Q: The target is a barstar (barnase inhibitor) domain-containing protein from Massilia.

Target sequence: MSTAAWIYDASIVIRNARQPEAFNAIRTSFEGCDSFFAERARAERDFPAFLESIGFTSQRQEGALLIDGGDIDIITNWLIRLFDTLGPFVEAGGVLEIRDEEGEQMTFCYDGNQMDIEFSE

Starting minibinder: MRRRRIPFRISFRLDKGVLAPPDIDREEFYAFLRRKIGKAAAKVLLMLLESNYEDGKGYGATFYNLNTGESSTIEDLIAEFRREKAAAA

Structure prediction before any mutation:
Amino acid sequence: MSTAAWIYDASIVIRNARQPEAFNAIRTSFEGCDSFFAERARAERDFPAFLESIGFTSQRQEGALLIDGGDIDIITNWLIRLFDTLGPFVEAGGVLEIRDEEGEQMTFCYDGNQMDIEFSE
Amino acid sequence: MRRRRIPFRISFRLDKGVLAPPDIDREEFYAFLRRKIGKAAAKVLLMLLESNYEDGKGYGATFYNLNTGESSTIEDLIAEFRREKAAAA
């Protein structure tokens, strides 16, 4: 099932040294999944290329990669799995704010160890 | 909607188990979930359950109320719904 949704804000930081491990975690998480993300994770050579291929924007910062936006128009279970998988690798304080077609907001929140999804009404 | 904000957090755990789809009316279950965890969280839960059914991959999720510290799994919510439905029959 999918719901039309858009990225409202994004500020997710992953240190450069963690990028190969994060990408391996994604490949492992999506192994055997019938998903565009699984297909792209197998095809792309590094994490930034993978992000770009699935519609996310990122910028290099000092020693890190900042995911600061994305061109998505649907939230899916695969998007949730992707960002859940990234949980251990995202610096504490990271957020991804998503608004659905009915104006409901959800936020992927990172504490340095895992992702939680918070909802507001 | 008339409900006050109910902040929930979803702590994902990838669960190898596949949840069978409930033998229940989807609209009734959504209405139940909206009362229990709010509209946005209800949409996410239904999306996860339908994905588990269609893809053969399971998600584990724990919902917890940030105000009370109470938590529920997807299985807990399904069981509660079934009890409510049975009691209303």
């Amino acid at each position: 099932m999918s719901t039309a949704a858009w990225i409202y804000d994004a500020s997710i930081v992953i240190r450069n040294a963690r990028q190969p491990e994060a990408f391996n975690a994604i490949r492992t998480s999506f192994e055997g999944c019938d998903s565009f993300f699984a297909e792209r994770a197998r095809a792309e050579r590094d994490f930034p290329a993978f992000l770009e291929s699935i519609g996310f924007t990122s910028q290099r910062q000092e020693g890190a990669l900042l995911i600061d936006g994305g061109d998505i128009d649907i939230i899916t279970n695969w998007l949730i799995r992707l960002f859940d998988t990234l949980g251990p690798f995202v610096e504490a304080g990271g957020v991804l704010e998503i608004r659905d077609e009915e104006g409901e907001q959800m936020t992927f929140c990172y504490d340095g160890n895992q992702m939680d999804i918070e909802f507001s009404e | 909607m008339r409900r006050r904000r109910i902040p929930f957090r979803i702590s994902f755990r990838l669960d190898k188990g596949v949840l069978a789809p409930p033998d229940i009316d989807r609209e009734e279950f959504y209405a139940f979930l909206r009362r229990k965890i709010g509209k946005a969280a209800a949409k996410v839960l239904l999306m996860l359950l339908e994905s588990n059914y269609e893809d053969g991959k399971g998600y584990g999720a724990t919902f917890y109320n940030l105000n009370t510290g109470e938590s529920s799994t997807i299985e807990d919510l399904i069981a509660e719904f079934r009890r409510e439905k049975a009691a209303a029959a």

A: All structures and binding outcomes here are predictions, with no measurements behind them.

Q: What does R3W+G38L do to the binder?

A: Predicted affinity is essentially unchanged. Loop position 3 makes no lasting contact with either side chain. L38 rests against target F119 and E121, where glycine only grazed E121, but the salt bridge from binder K43 to target D100 is lost, as are contacts with target M1. The starting design remains the parent sequence, the one on which new substitutions are made.

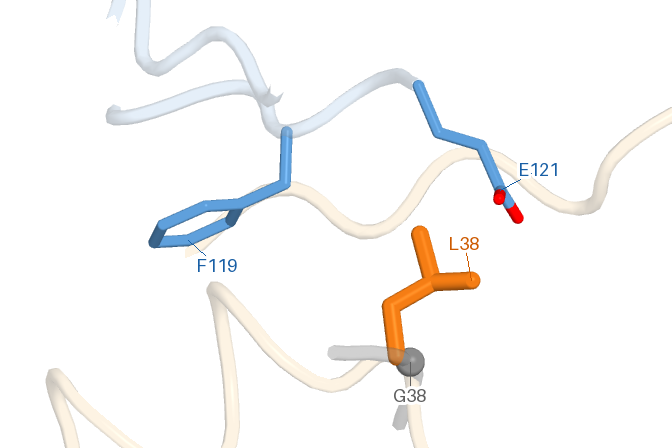
G38L beside target F119 and E121, with the old residue in gray, the new one in orange and target residues in blue. In every panel, a dashed line is a polar contact in that particular model; a bond that most other predictions lack is treated as absent in the text.

Q: What about A40Q, in the binder's second helix?

A: The predicted effect is neutral. Glutamine lies against target E104 and F119, just as alanine does, so there seems to be room for a longer polar side chain but no reward for it.

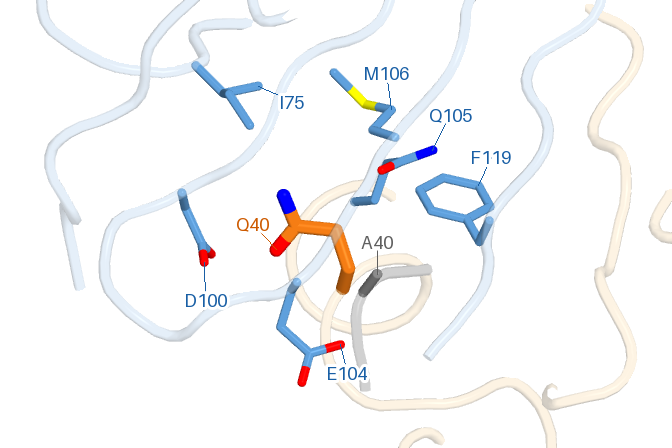
A40Q among target residues including E104, M106 and F119.

Q: How does F8M+K57N fare?

A: This candidate is expected to bind about as well as the parent sequence. M8 loses the phenylalanine's faint contact with target F119. In another binder loop, N57 gives up the lysine's hydrogen bond to the backbone of target E31 and only skims C33 and R81, which suggests that bond is dispensable here.

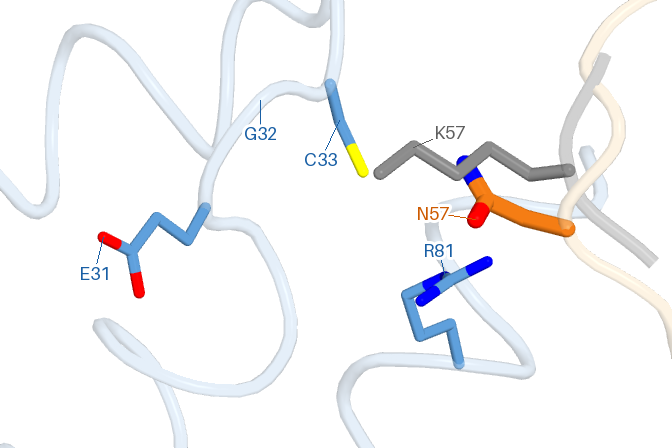
K57N near target E31, C33 and R81.

Q: And L48K+Y64G?

A: Predicted affinity is lower, and the candidate is set aside. The binder cannot be placed reliably on the target, so there are no new contacts to interpret. In the parent sequence, helix residue L48 brushes target N77, and Y64, on the second strand, has no stable partner on the target. Charging a hydrophobic position or putting glycine in a strand could unsettle the binder's fold, but neither can be singled out.

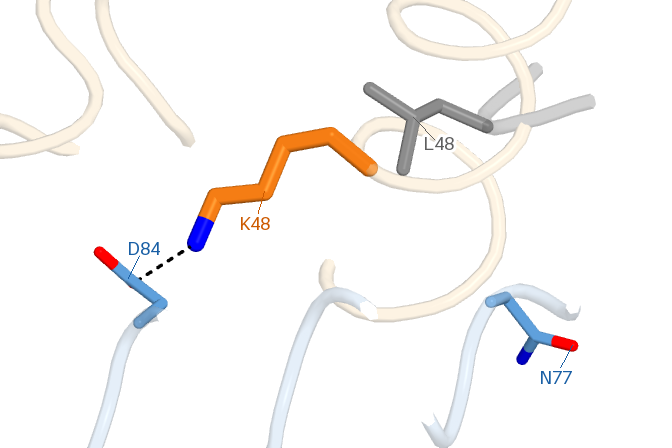
L48K with target N77 and D84.

Q: What happens with R9K, on the binder's first strand?

A: No real change in affinity is expected. Lysine keeps the positive charge and settles against target D116, whereas arginine had no persistent contact. Elsewhere, binder K57 comes close to the similarly charged target R81.

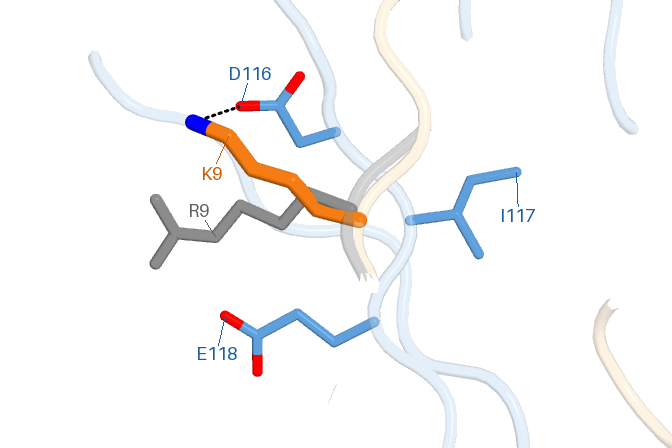
R9K alongside target D116, I117 and E118.

Q: What is the prediction for F8M+D55G?

A: Predicted affinity stays level. M8 makes only glancing contact with target F119 and E121. Glycine removes the contact between binder loop residue D55 and target W78, while binder L48 moves against target N77. The W78 contact does not appear essential.

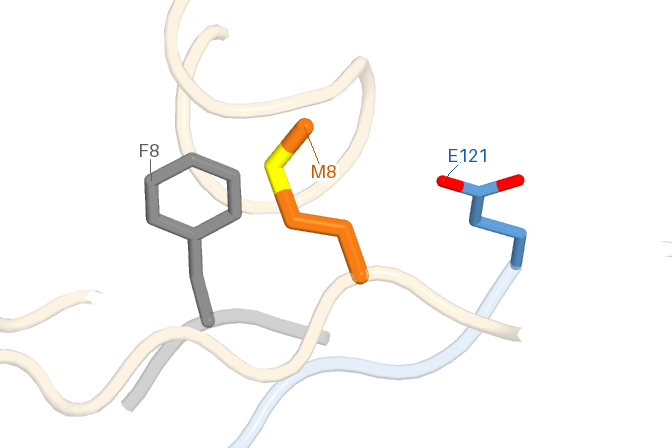
F8M near target E121, with the old binder laid onto the new pose.

Q: And R4K?

A: It is expected to leave affinity where it is. Neither side chain at this loop position engages the target, and the charge is conserved. The parent sequence is still the starting design.

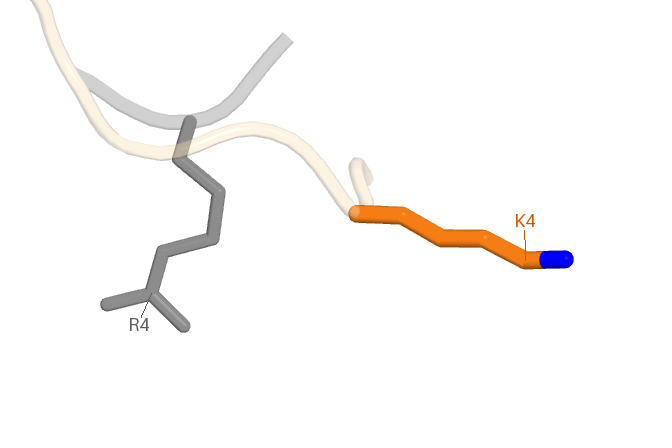
R4K, with no target residue close enough to be drawn.

Q: How about F8N+Y59M?

A: This pair is expected to enhance affinity, and it becomes the parent sequence. Where F8 only grazed target F119, N8 forms a backbone-to-backbone hydrogen bond with it, the kind that joins neighbouring strands. On the binder's second strand, M59 keeps the tyrosine's contact with target R81 and adds the hydrophobic I80. Binder L14 also reaches target R81, and binder L46 meets target M1. Either substitution, or both, could account for the gain.

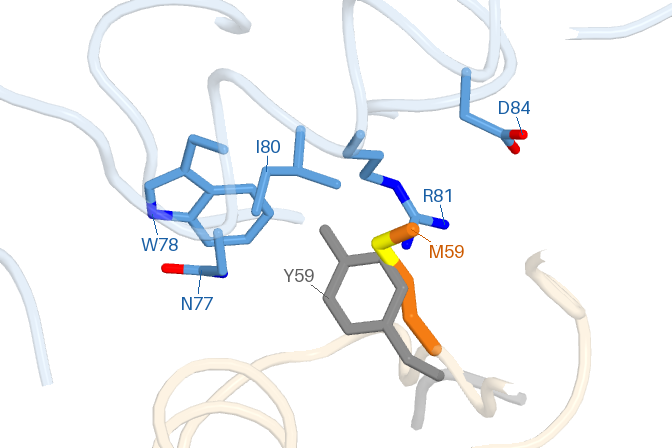
Y59M facing target residues including I80, R81 and D84.

Q: What does K39H do in that background?

A: The predicted effect is negative, so K39 stays. From the second helix, the lysine forms a salt bridge with target E102 and lies against E104. Histidine keeps the E104 contact but offers E102 only a hydrogen bond. Being shorter and mostly uncharged, it probably suits this acidic patch less well. Hydrophobic contacts also disappear, between binder F12 and target I80 and M115, and between binder V44 and target M106.

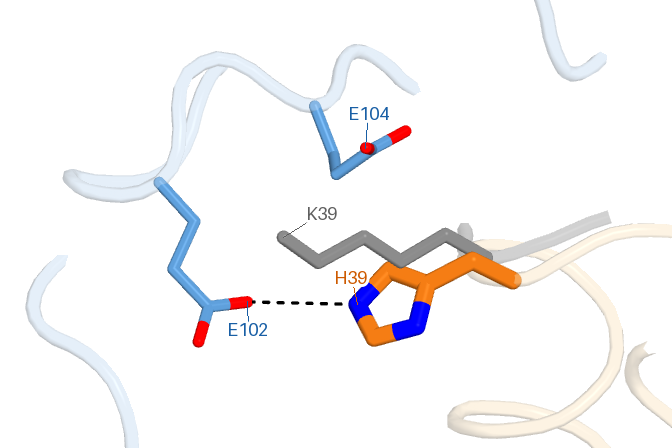
K39H next to target E102 and E104.

Q: What about F63V, on the second strand?

A: Predicted affinity is much higher, and F63V joins the parent sequence. Neither phenylalanine nor valine holds a contact with the target, yet the pairing of the binder's first strand shifts by two residues. Binder I10 moves its backbone hydrogen bond from target I117 to F119, replacing binder N8 there. Binder F12 now bonds to the backbone of target I117 and leans on F119, while binder R9 leaves target D116.

The benefit therefore looks indirect. A smaller, strand-favoring residue may let the binder's sheet settle into a better alignment, though the contacts do not show how.

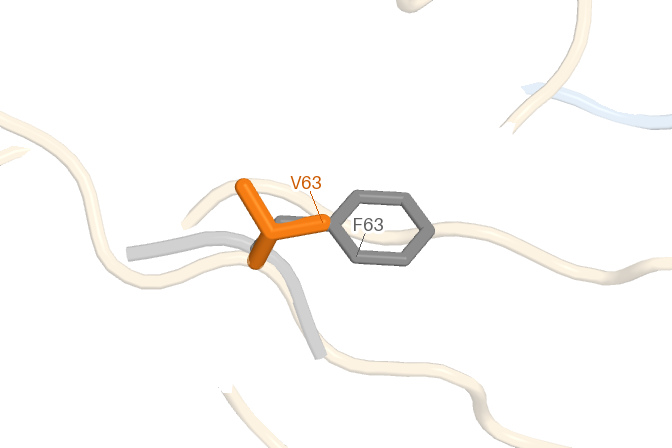
F63V, with no target residue within drawing range.

Q: Does E50R change anything?

A: The candidate is expected to be neither a stronger nor a weaker binder. Glutamate on the second helix touches target M1, and arginine loses that contact without finding another. Charge seems to matter little at this position.

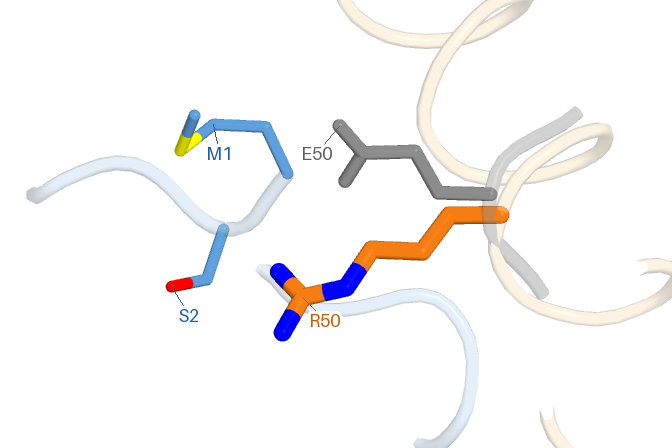
E50R near target M1 and S2.

Q: What comes of S11N+K43E?

A: Predicted affinity is about the same. On the first strand, N11 sits against target D116, which serine only skimmed. On the helix, E43 trades the lysine's salt bridges with target D100 and E102 for a negative charge near D100, and binder R13 loses its hydrogen bond to target Q114. That looks unfavorable, and the contacts do not explain why it is tolerated.

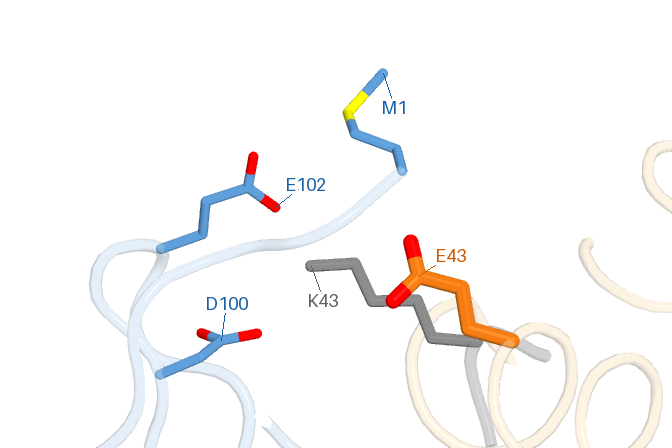
K43E with target M1, D100 and E102.

Q: And I10V+R13V?

A: This is expected to be a far weaker binder, and it is not carried forward. I10 has a backbone hydrogen bond and close packing with target F119, while R13 forms a hydrogen bond with target Q114 and a salt bridge with D116. The valines make only marginal contact along that target strand. Valine has less reach than isoleucine and none of arginine's polar chemistry, so the paired strands plausibly loosen, though each substitution's share is unknown.

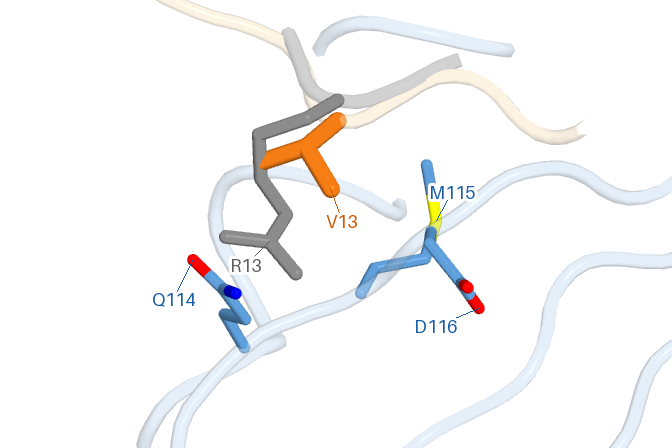
R13V opposite target Q114, M115 and D116.

Q: How does E50L compare with the parent sequence?

A: There is no appreciable difference in predicted affinity. Like arginine, leucine gives up the contact with target M1. Acidic, basic and hydrophobic residues all fare alike, suggesting that binder position 50 contributes little.

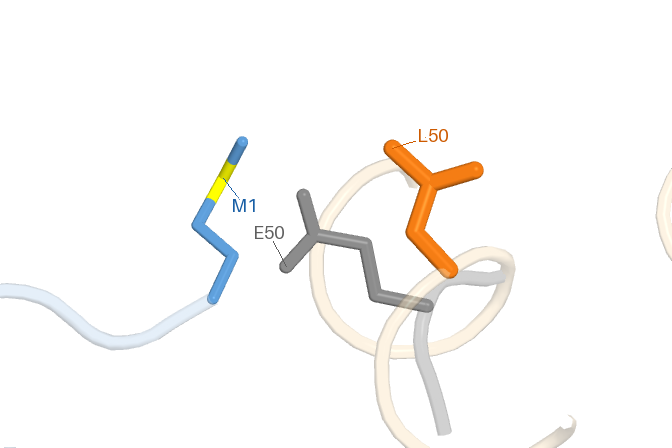
E50L beside target M1.

Q: What about N8D?

A: The expected effect on affinity is negligible. Since the strand shifted, binder N8 simply rests against target E121, and aspartate loses that contact at no evident cost. The parent sequence keeps N8.

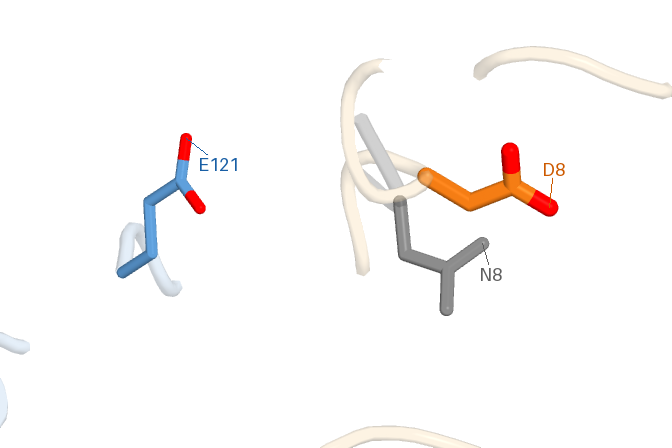
N8D close to target E121.

Q: What is predicted for A20L+M59Y?

A: The predicted effect is positive, and both substitutions enter the parent sequence. Loop position 20 has no sustained target contact before or after. The restored Y59 keeps methionine's contact with target R81 and also reaches D84, forming a hydrogen bond that a methionine side chain could not donate. Binder K57 gains a hydrogen bond to the backbone of target S29 and binder L66 meets target E118, while binder M47 leaves target M1 and S2. Tyrosine offers the more direct explanation, but L20 may contribute.

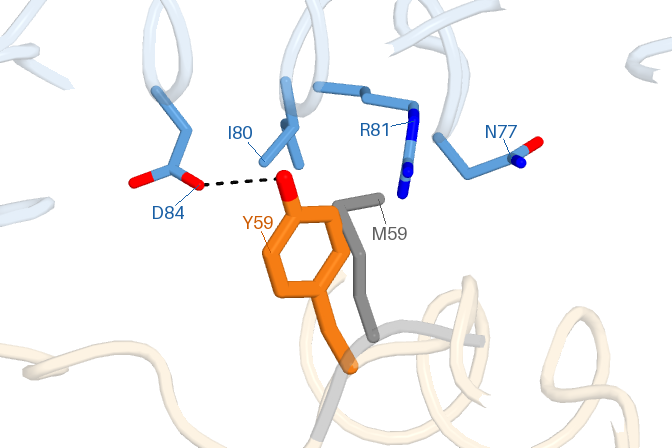
M59Y facing target N77, I80, R81 and D84.

Q: How does A40M+Y59M turn out?

A: Predicted affinity holds steady, so the parent sequence is unchanged. M40 extends beyond alanine's partners, target E104 and F119, to D100, Q105 and M106. M59, however, loses hold of target R81 and D84. Binder Y53 picks up R81, but binder K57 loses its hydrogen bonds to target S29 and E31, and binder K43 its salt bridge to target E102. Gains around position 40 may offset losses around 59.

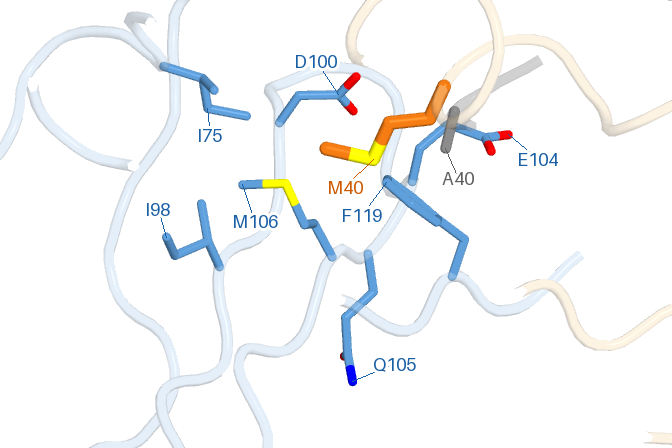
A40M among target residues including D100, E104, Q105, M106 and F119.

Q: And I10M+S11L?

A: This candidate is expected to bind much like the parent sequence, and it is not adopted. M10 keeps the backbone hydrogen bond with target F119 but not isoleucine's packing against it, and L11 makes firmer contact with target D116 than serine does. The backbone pairing may matter more than the exact side chain at position 10.

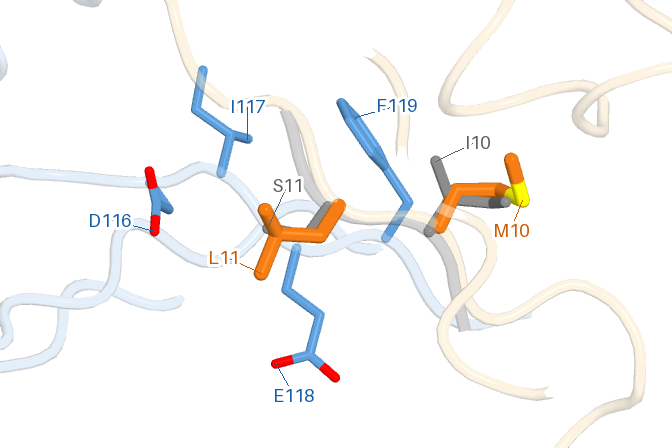
I10M+S11L along target D116, I117, E118 and F119.

Q: Which sequence ranks highest overall?

A: It is the one carrying F8N+A20L+F63V, with position 59 back at its original tyrosine. Its predicted affinity is far higher than the starting design's, and its interface is modelled with confidence.

Best sequence: MRRRRIPNRISFRLDKGVLLPPDIDREEFYAFLRRKIGKAAAKVLLMLLESNYEDGKGYGATVYNLNTGESSTIEDLIAEFRREKAAAA

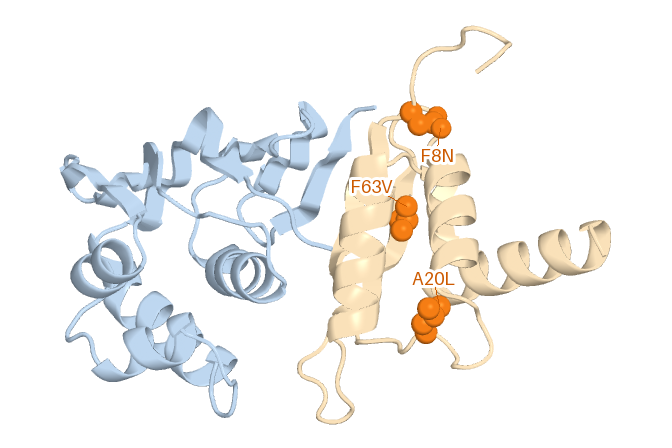
The whole final complex, with the target in pale blue, the binder in pale orange and side chains that differ from the start as orange spheres.

Q: What does this target want from a binder?

A: The predictions favor a binder strand paired with the target's strand, with the backbones of binder I10 and F12 bonded to target F119 and I117. Hydrophobic side chains at binder positions 10, 12 and 14 cover those same residues, while binder R9 and R13 complement the acidic target E118 and D116. Valine is favored over phenylalanine at binder position 63, apparently because it supports this alignment.

On the binder's second helix, the nonpolar A40, A41 and V44 gather around target F119, and M47, L48 and S51 meet the target stretch from I75 to I80. Lysine is favored over histidine at binder position 39, opposite target E102, whereas the charge at 43 appears less critical. Binder Y59 suits target R81 and D84, although it is only ever changed together with another residue, and methionine there is also part of a favorable pair before the strand shifts.

Binder positions 4, 40 and 50 tolerate the substitutions tried. The predictions argue against K39H, against L48K combined with Y64G, and most strongly against shortening I10 and R13 to valine together.